# A nanobody against a Diversisporales BTB protein

The target is a BTB domain-containing protein from Diversisporales, possibly a single domain of it. Its site is mostly helical, with aromatic and methionine side chains alongside charged residues and a short glycine-containing loop.

Target sequence: MSSRNNRYFSDSDDSLSDSSESNNSFDRAFTYFNSIPSTYAIRTLHDMGDQYYQDRRTAYAELQIEGLYDNSGKLQSFYVHREYLVSQSEYFNKIFNDVGSENSLIKISIPSPDTFEPLLEYLYTGNGDKWYDSLSVDNYTGAYENIVFFGLGKDVMNIWMDFYNSTVDSVNSNA

Starting nanobody sequence: EVQLVESGGGLVQAGGSLRLSCVASGITYLILYMAWYRQPPGNERDWVATIRLFSTDYADSVKGRFTVSRDNAKNTLYLQMNSLEPEDTATYYCWDRFDDIWGQGTLVTVSS

All structures are modelled, and whether a change strengthens or weakens binding is computed, with no experimental check. Numbering runs sequentially along each chain and follows no antibody scheme. Every change is made in the nanobody, on the best design so far, called the current lead.

## CDR3 and CDR1 contacts

What happens on changing aspartate 57 to leucine and arginine 97 to threonine? Asp57 has no lasting target contact, while Arg97 lies against target Gly151 and hydrogen bonds to the Leu152 backbone.

Prediction: The pair is expected to be harmful. The variant cannot be placed reliably on the target. Threonine is probably too short to reach the loop, though the two changes are not separated.

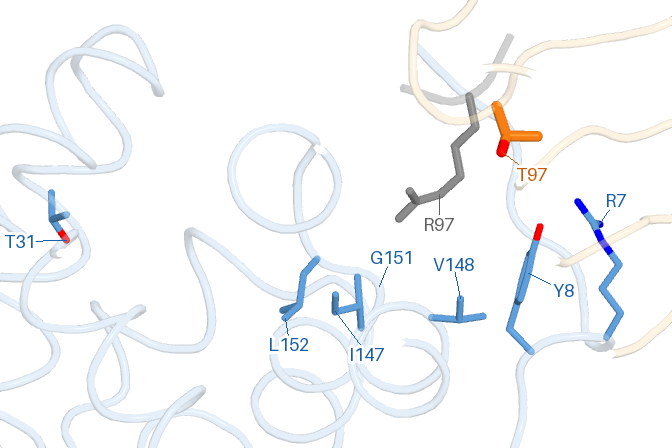
Arginine 97 to threonine near target Gly151 and Leu152, with the old side chain gray, the new one orange and target residues blue. Here and below, any dashes link polar atoms that lie close in one sampled model; the description keeps to bonds found in a majority of the models.

How does the design fare with leucine 30 to serine and isoleucine 31 to leucine? Leu30 touches target Met161 and Tyr164, and Ile31 has no consistent partner.

Prediction: Together they are predicted to be harmful, and the binding position becomes uncertain. Losing Leu30's nonpolar contacts may be costly at this stage.

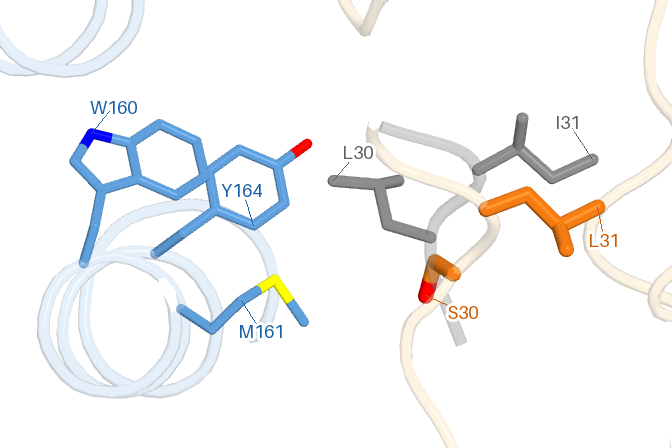
Leucine 30 to serine and isoleucine 31 to leucine, with target Trp160, Met161 and Tyr164.

What does leucine 32 to alanine do? Leu32 rests against target Met157, Trp160 and Met161 and makes a backbone hydrogen bond to Tyr144.

Prediction: This change is computed to be harmful, with no dependable model of the complex. A lone methyl group probably covers too little of this hydrophobic patch.

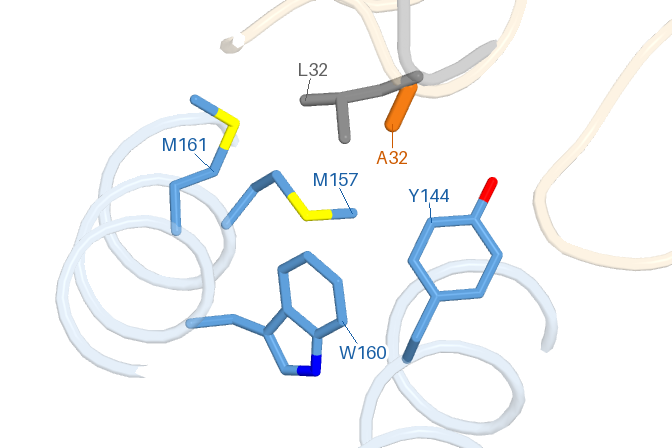
Leucine 32 to alanine, overlaid on the earlier pose, with target Tyr144, Met157, Trp160 and Met161.

## Across the three binding loops

What follows from tyrosine 33 to glycine, leucine 53 to glycine, phenylalanine 98 to tyrosine and aspartate 99 to tyrosine? On the target, Tyr33 touches Val148, Leu53 meets Tyr144 and Trp160, Phe98 meets Gly153 and Met157, and Asp99 forms a salt bridge with Lys154.

Prediction: The set is predicted to be harmful, and its contacts cannot be read with confidence. Stripping two packing side chains and a charge could each contribute.

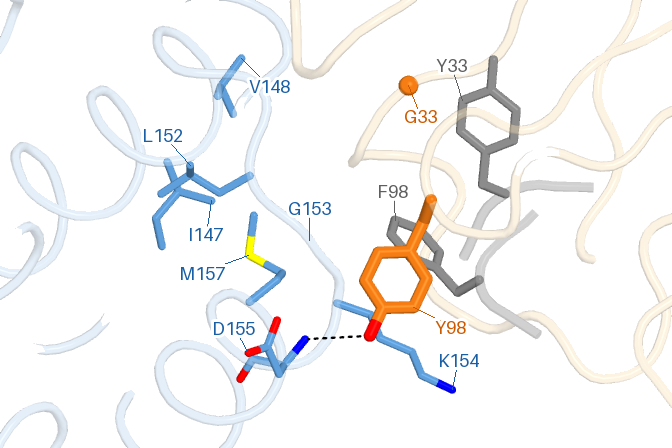
Phenylalanine 98 to tyrosine and tyrosine 33 to glycine, with target Val148, Gly153, Lys154 and Met157.

What about leucine 32 to phenylalanine, arginine 52 to lysine, leucine 53 to proline and arginine 97 to lysine? Leu32 covers the target's methionine patch, Arg52 and Leu53 touch its Tyr144, and Arg97 holds its loop.

Prediction: The combination is expected to be harmful, so the starting design remains the current lead. No clear binding arrangement emerges. Proline may disturb the backbone hydrogen bond from position 53 to target Tyr144, but it is only one suspect.

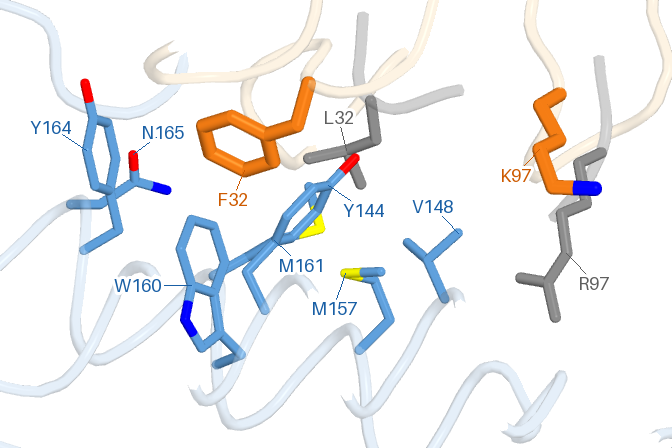
Leucine 32 to phenylalanine and arginine 97 to lysine, with target Tyr144, Val148, Met157 and Met161.

## The methionine patch

What is the effect of leucine 32 to valine? Leu32 contacts target Met157, Trp160 and Met161, with a backbone hydrogen bond to Tyr144.

Prediction: Valine is predicted to be helpful, and this variant becomes the current lead. Val32 gives up Trp160 but keeps the other contacts, while the nanobody shifts and its Phe98 reaches target Lys154. A compact branched side chain may allow better seating while still covering the methionines, as alanine probably cannot.

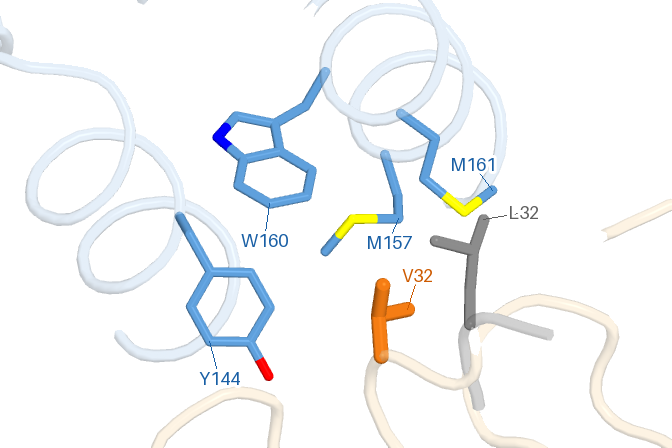
Leucine 32 to valine, with target Tyr144, Met157, Trp160 and Met161.

Does phenylalanine 98 to tyrosine matter on its own? Phe98 now touches target Ile147, Gly153, Lys154 and Met157.

Prediction: It is predicted to be harmless but brings no clear gain, so it is not kept. In a shifted pose, Tyr98 retains only Gly153 and Met157, and binder Arg97 stops resting on target Gly151. Either aromatic ring seems adequate here.

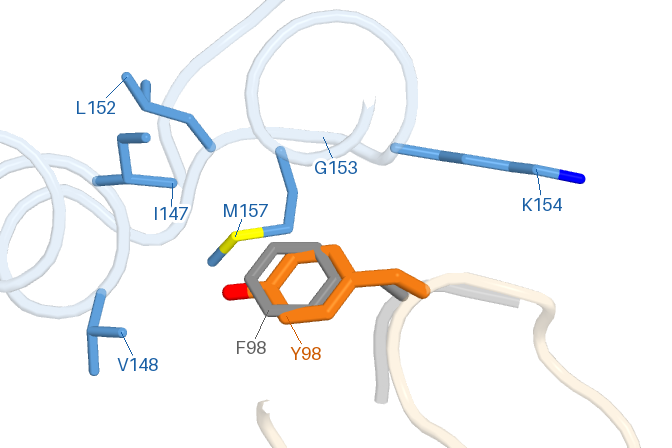
Phenylalanine 98 to tyrosine, with target Ile147, Gly153, Lys154 and Met157.

## CDR2 and target Tyr144

How does leucine 53 to glycine fare alone? Leu53 lies against target Tyr144 and Trp160 and makes a backbone hydrogen bond to Tyr144.

Prediction: The change is predicted to be very harmful, leaving no trustworthy placement. Glycine offers the aromatic rings no side chain and may also loosen the loop.

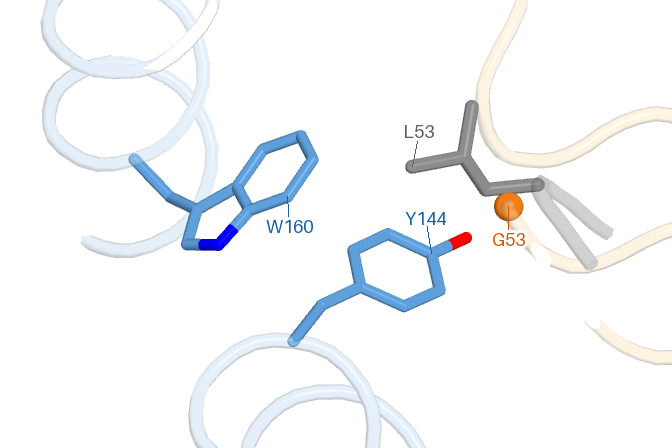
Leucine 53 to glycine, with target Tyr144 and Trp160.

What comes of isoleucine 31 to leucine with arginine 52 to glycine? Ile31 has no regular target contact, and Arg52 only grazes target Tyr144 and Val148.

Prediction: The pair is computed to be helpful and joins the current lead. Leu31 still has no steady partner, and Gly52 just brushes Tyr144. As the pose moves, binder Tyr29 gains contact with target Asn158 and Met161 and a hydrogen bond to Asp162. Binder Leu30 leaves target Tyr164, and Phe98 leaves target Lys154. Removing a bulky, little-used arginine may permit this resettling, although neither change is tested alone.

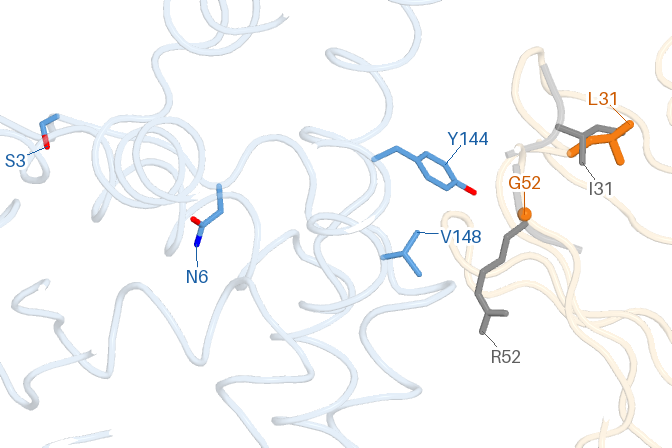
Arginine 52 to glycine and isoleucine 31 to leucine, with target Tyr144 and Val148.

What results from tyrosine 29 to phenylalanine, tyrosine 33 to histidine, glycine 52 to arginine and phenylalanine 54 to tryptophan? On the target, Tyr29 engages Asn158, Met161 and Asp162, Tyr33 touches Val148, Gly52 skims Tyr144, and Phe54 meets Tyr140, Thr141, Tyr144 and Trp160.

Prediction: This set is expected to be strongly harmful. With no reliable complex to inspect, plausible causes include the missing hydroxyl at position 29 and crowding in CDR2.

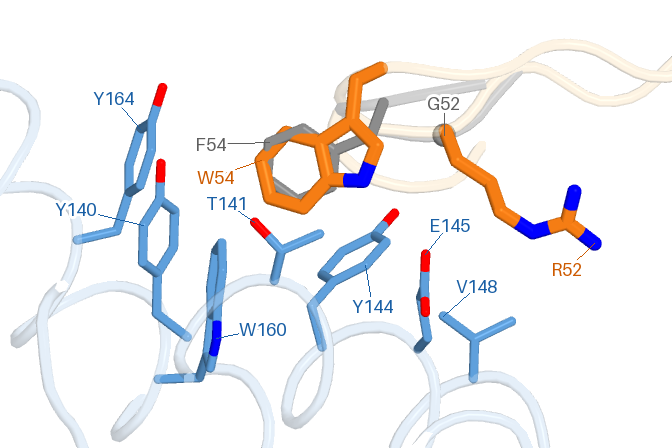
Phenylalanine 54 to tryptophan and glycine 52 to arginine, overlaid on the earlier pose, with target Tyr140, Thr141, Tyr144 and Trp160.

## The charges of CDR3

What does arginine 97 to proline do? Arg97 now forms a salt bridge with target Glu90, rests on Gly151 and hydrogen bonds to the Gly151 and Leu152 backbone.

Prediction: Proline is predicted to be very harmful. It makes no lasting target contact, and in the shifted pose binder Tyr29 loses target Asn158 and its hydrogen bond to Asp162. Arginine's reach and charge probably help position the whole nanobody.

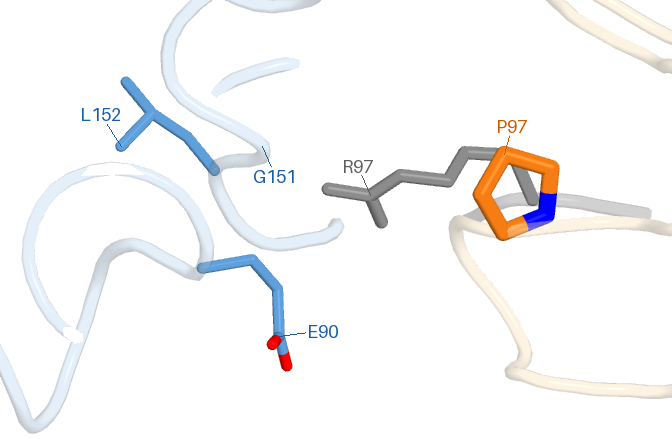
Arginine 97 to proline, with target Glu90, Gly151 and Leu152.

And aspartate 99 to tryptophan? Asp99 pairs with the positive charge of target Lys154.

Prediction: A severely harmful effect is predicted, and the variant has no convincing position on the target. A large neutral ring cannot replace the salt bridge and may not fit.

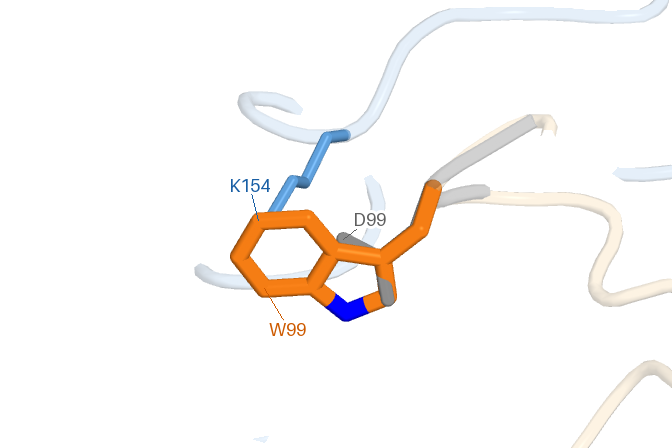
Aspartate 99 to tryptophan, overlaid on the earlier pose, with target Lys154.

## The hydrophobic centre and its rim

How does leucine 53 to phenylalanine turn out? Leu53 touches target Tyr144 and Trp160, with a backbone hydrogen bond to the former.

Prediction: The change is predicted to be helpful and is carried forward. Phe53 keeps those contacts and adds target Met161 and Tyr164, while a shift brings binder Leu30 onto target Met157. The larger ring probably fills this aromatic surface more completely.

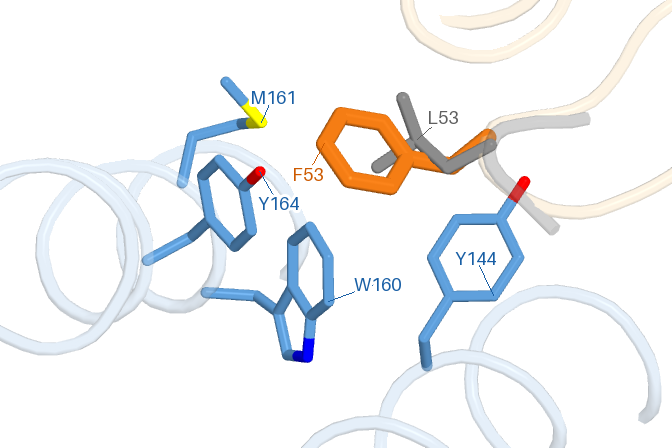
Leucine 53 to phenylalanine, with target Tyr144, Trp160, Met161 and Tyr164.

What happens with leucine 30 to serine, serine 55 to glutamate, phenylalanine 98 to tyrosine and aspartate 99 to glutamate? On the target, Leu30 touches Lys154, Met157 and Asn158, Ser55 has no stable partner, Phe98 meets Ile147, Gly153 and Met157, and Asp99 pairs with Lys154.

Prediction: Together they are computed to be helpful, and all enter the current lead. Ser30 makes no lasting contact, while Glu55 lies against target Tyr144 and hydrogen bonds to it. Tyr98 trades Ile147 for Lys154, and Glu99 keeps the salt bridge. The pose shifts, bringing binder Tyr29 against target Asp162 and taking Phe54 off target Tyr140. The new bond to Tyr144 may contribute, but no single change can be credited.

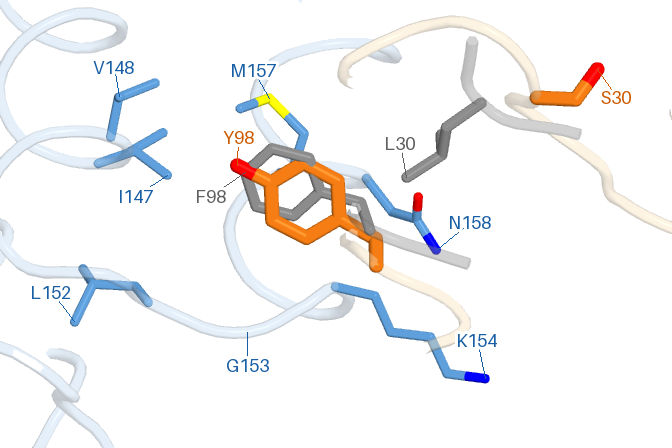
Phenylalanine 98 to tyrosine and leucine 30 to serine, with target Gly153, Lys154, Met157 and Asn158.

What is the effect of valine 32 to phenylalanine? Val32 sits against target Met157 and Met161.

Prediction: Phenylalanine is expected to be harmful, so valine stays. The ring touches the same methionines, but the nanobody moves and its Tyr29 no longer packs against target Asp162. The extra bulk seems to displace the binder without finding new partners.

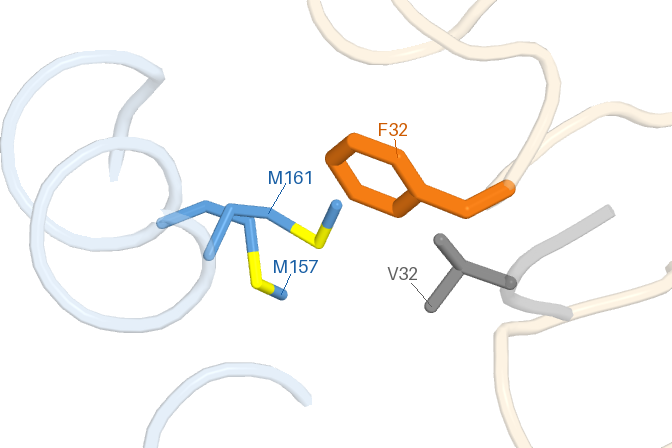
Valine 32 to phenylalanine, with target Met157 and Met161.

What does phenylalanine 53 to leucine do in this setting? Phe53 contacts target Tyr144, Trp160, Met161 and Tyr164.

Prediction: The reversal is predicted to be harmful and is dropped. Leu53 keeps Tyr144, Trp160 and the backbone hydrogen bond but loses Met161 and Tyr164. Binder Phe54 picks up target Tyr164, while Tyr29 loses its packing against target Asp162. This supports the inference that position 53 benefits from a ring's reach.

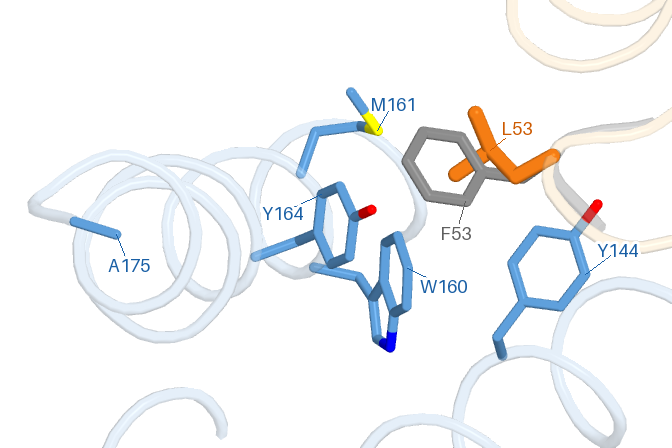
Phenylalanine 53 to leucine, with target Tyr144, Trp160, Met161 and Tyr164.

## The whole interface

The best design differs from the start by carrying Ser30, Leu31, Val32, Gly52, Phe53, Glu55, Tyr98 and Glu99. It is predicted to be far better than the starting nanobody, and its interface is modelled with confidence.

Final sequence: EVQLVESGGGLVQAGGSLRLSCVASGITYSLVYMAWYRQPPGNERDWVATIGFFETDYADSVKGRFTVSRDNAKNTLYLQMNSLEPEDTATYYCWDRYEDIWGQGTLVTVSS

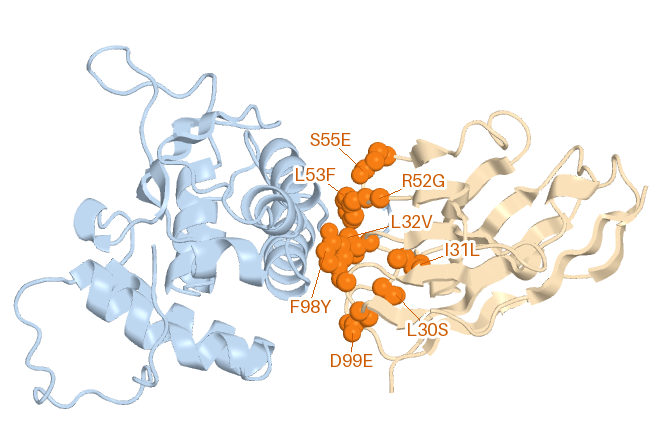
The final complex, with the target pale blue, the binder pale orange and side chains that differ from the start as orange spheres.

The predictions favor a binder that covers the target's Tyr144, Met157, Trp160 and Met161 with well-sized hydrophobic side chains. Binder position 53 does best with phenylalanine, and position 32 with compact, branched valine. Aromatic residues at binder positions 29, 33, 54 and 98 surround them, with phenylalanine and tyrosine about equal at 98.

At the rim, the favored binder has Arg97 facing target Glu90 and an acidic residue at 99 facing target Lys154. Its Tyr29 and Glu55 hydrogen bond to target Asp162 and Tyr144 respectively, though these two, like Gly52, are tested only alongside other changes. The predictions argue against alanine or phenylalanine at binder position 32, and most strongly against glycine at 53, proline at 97 and tryptophan at 99.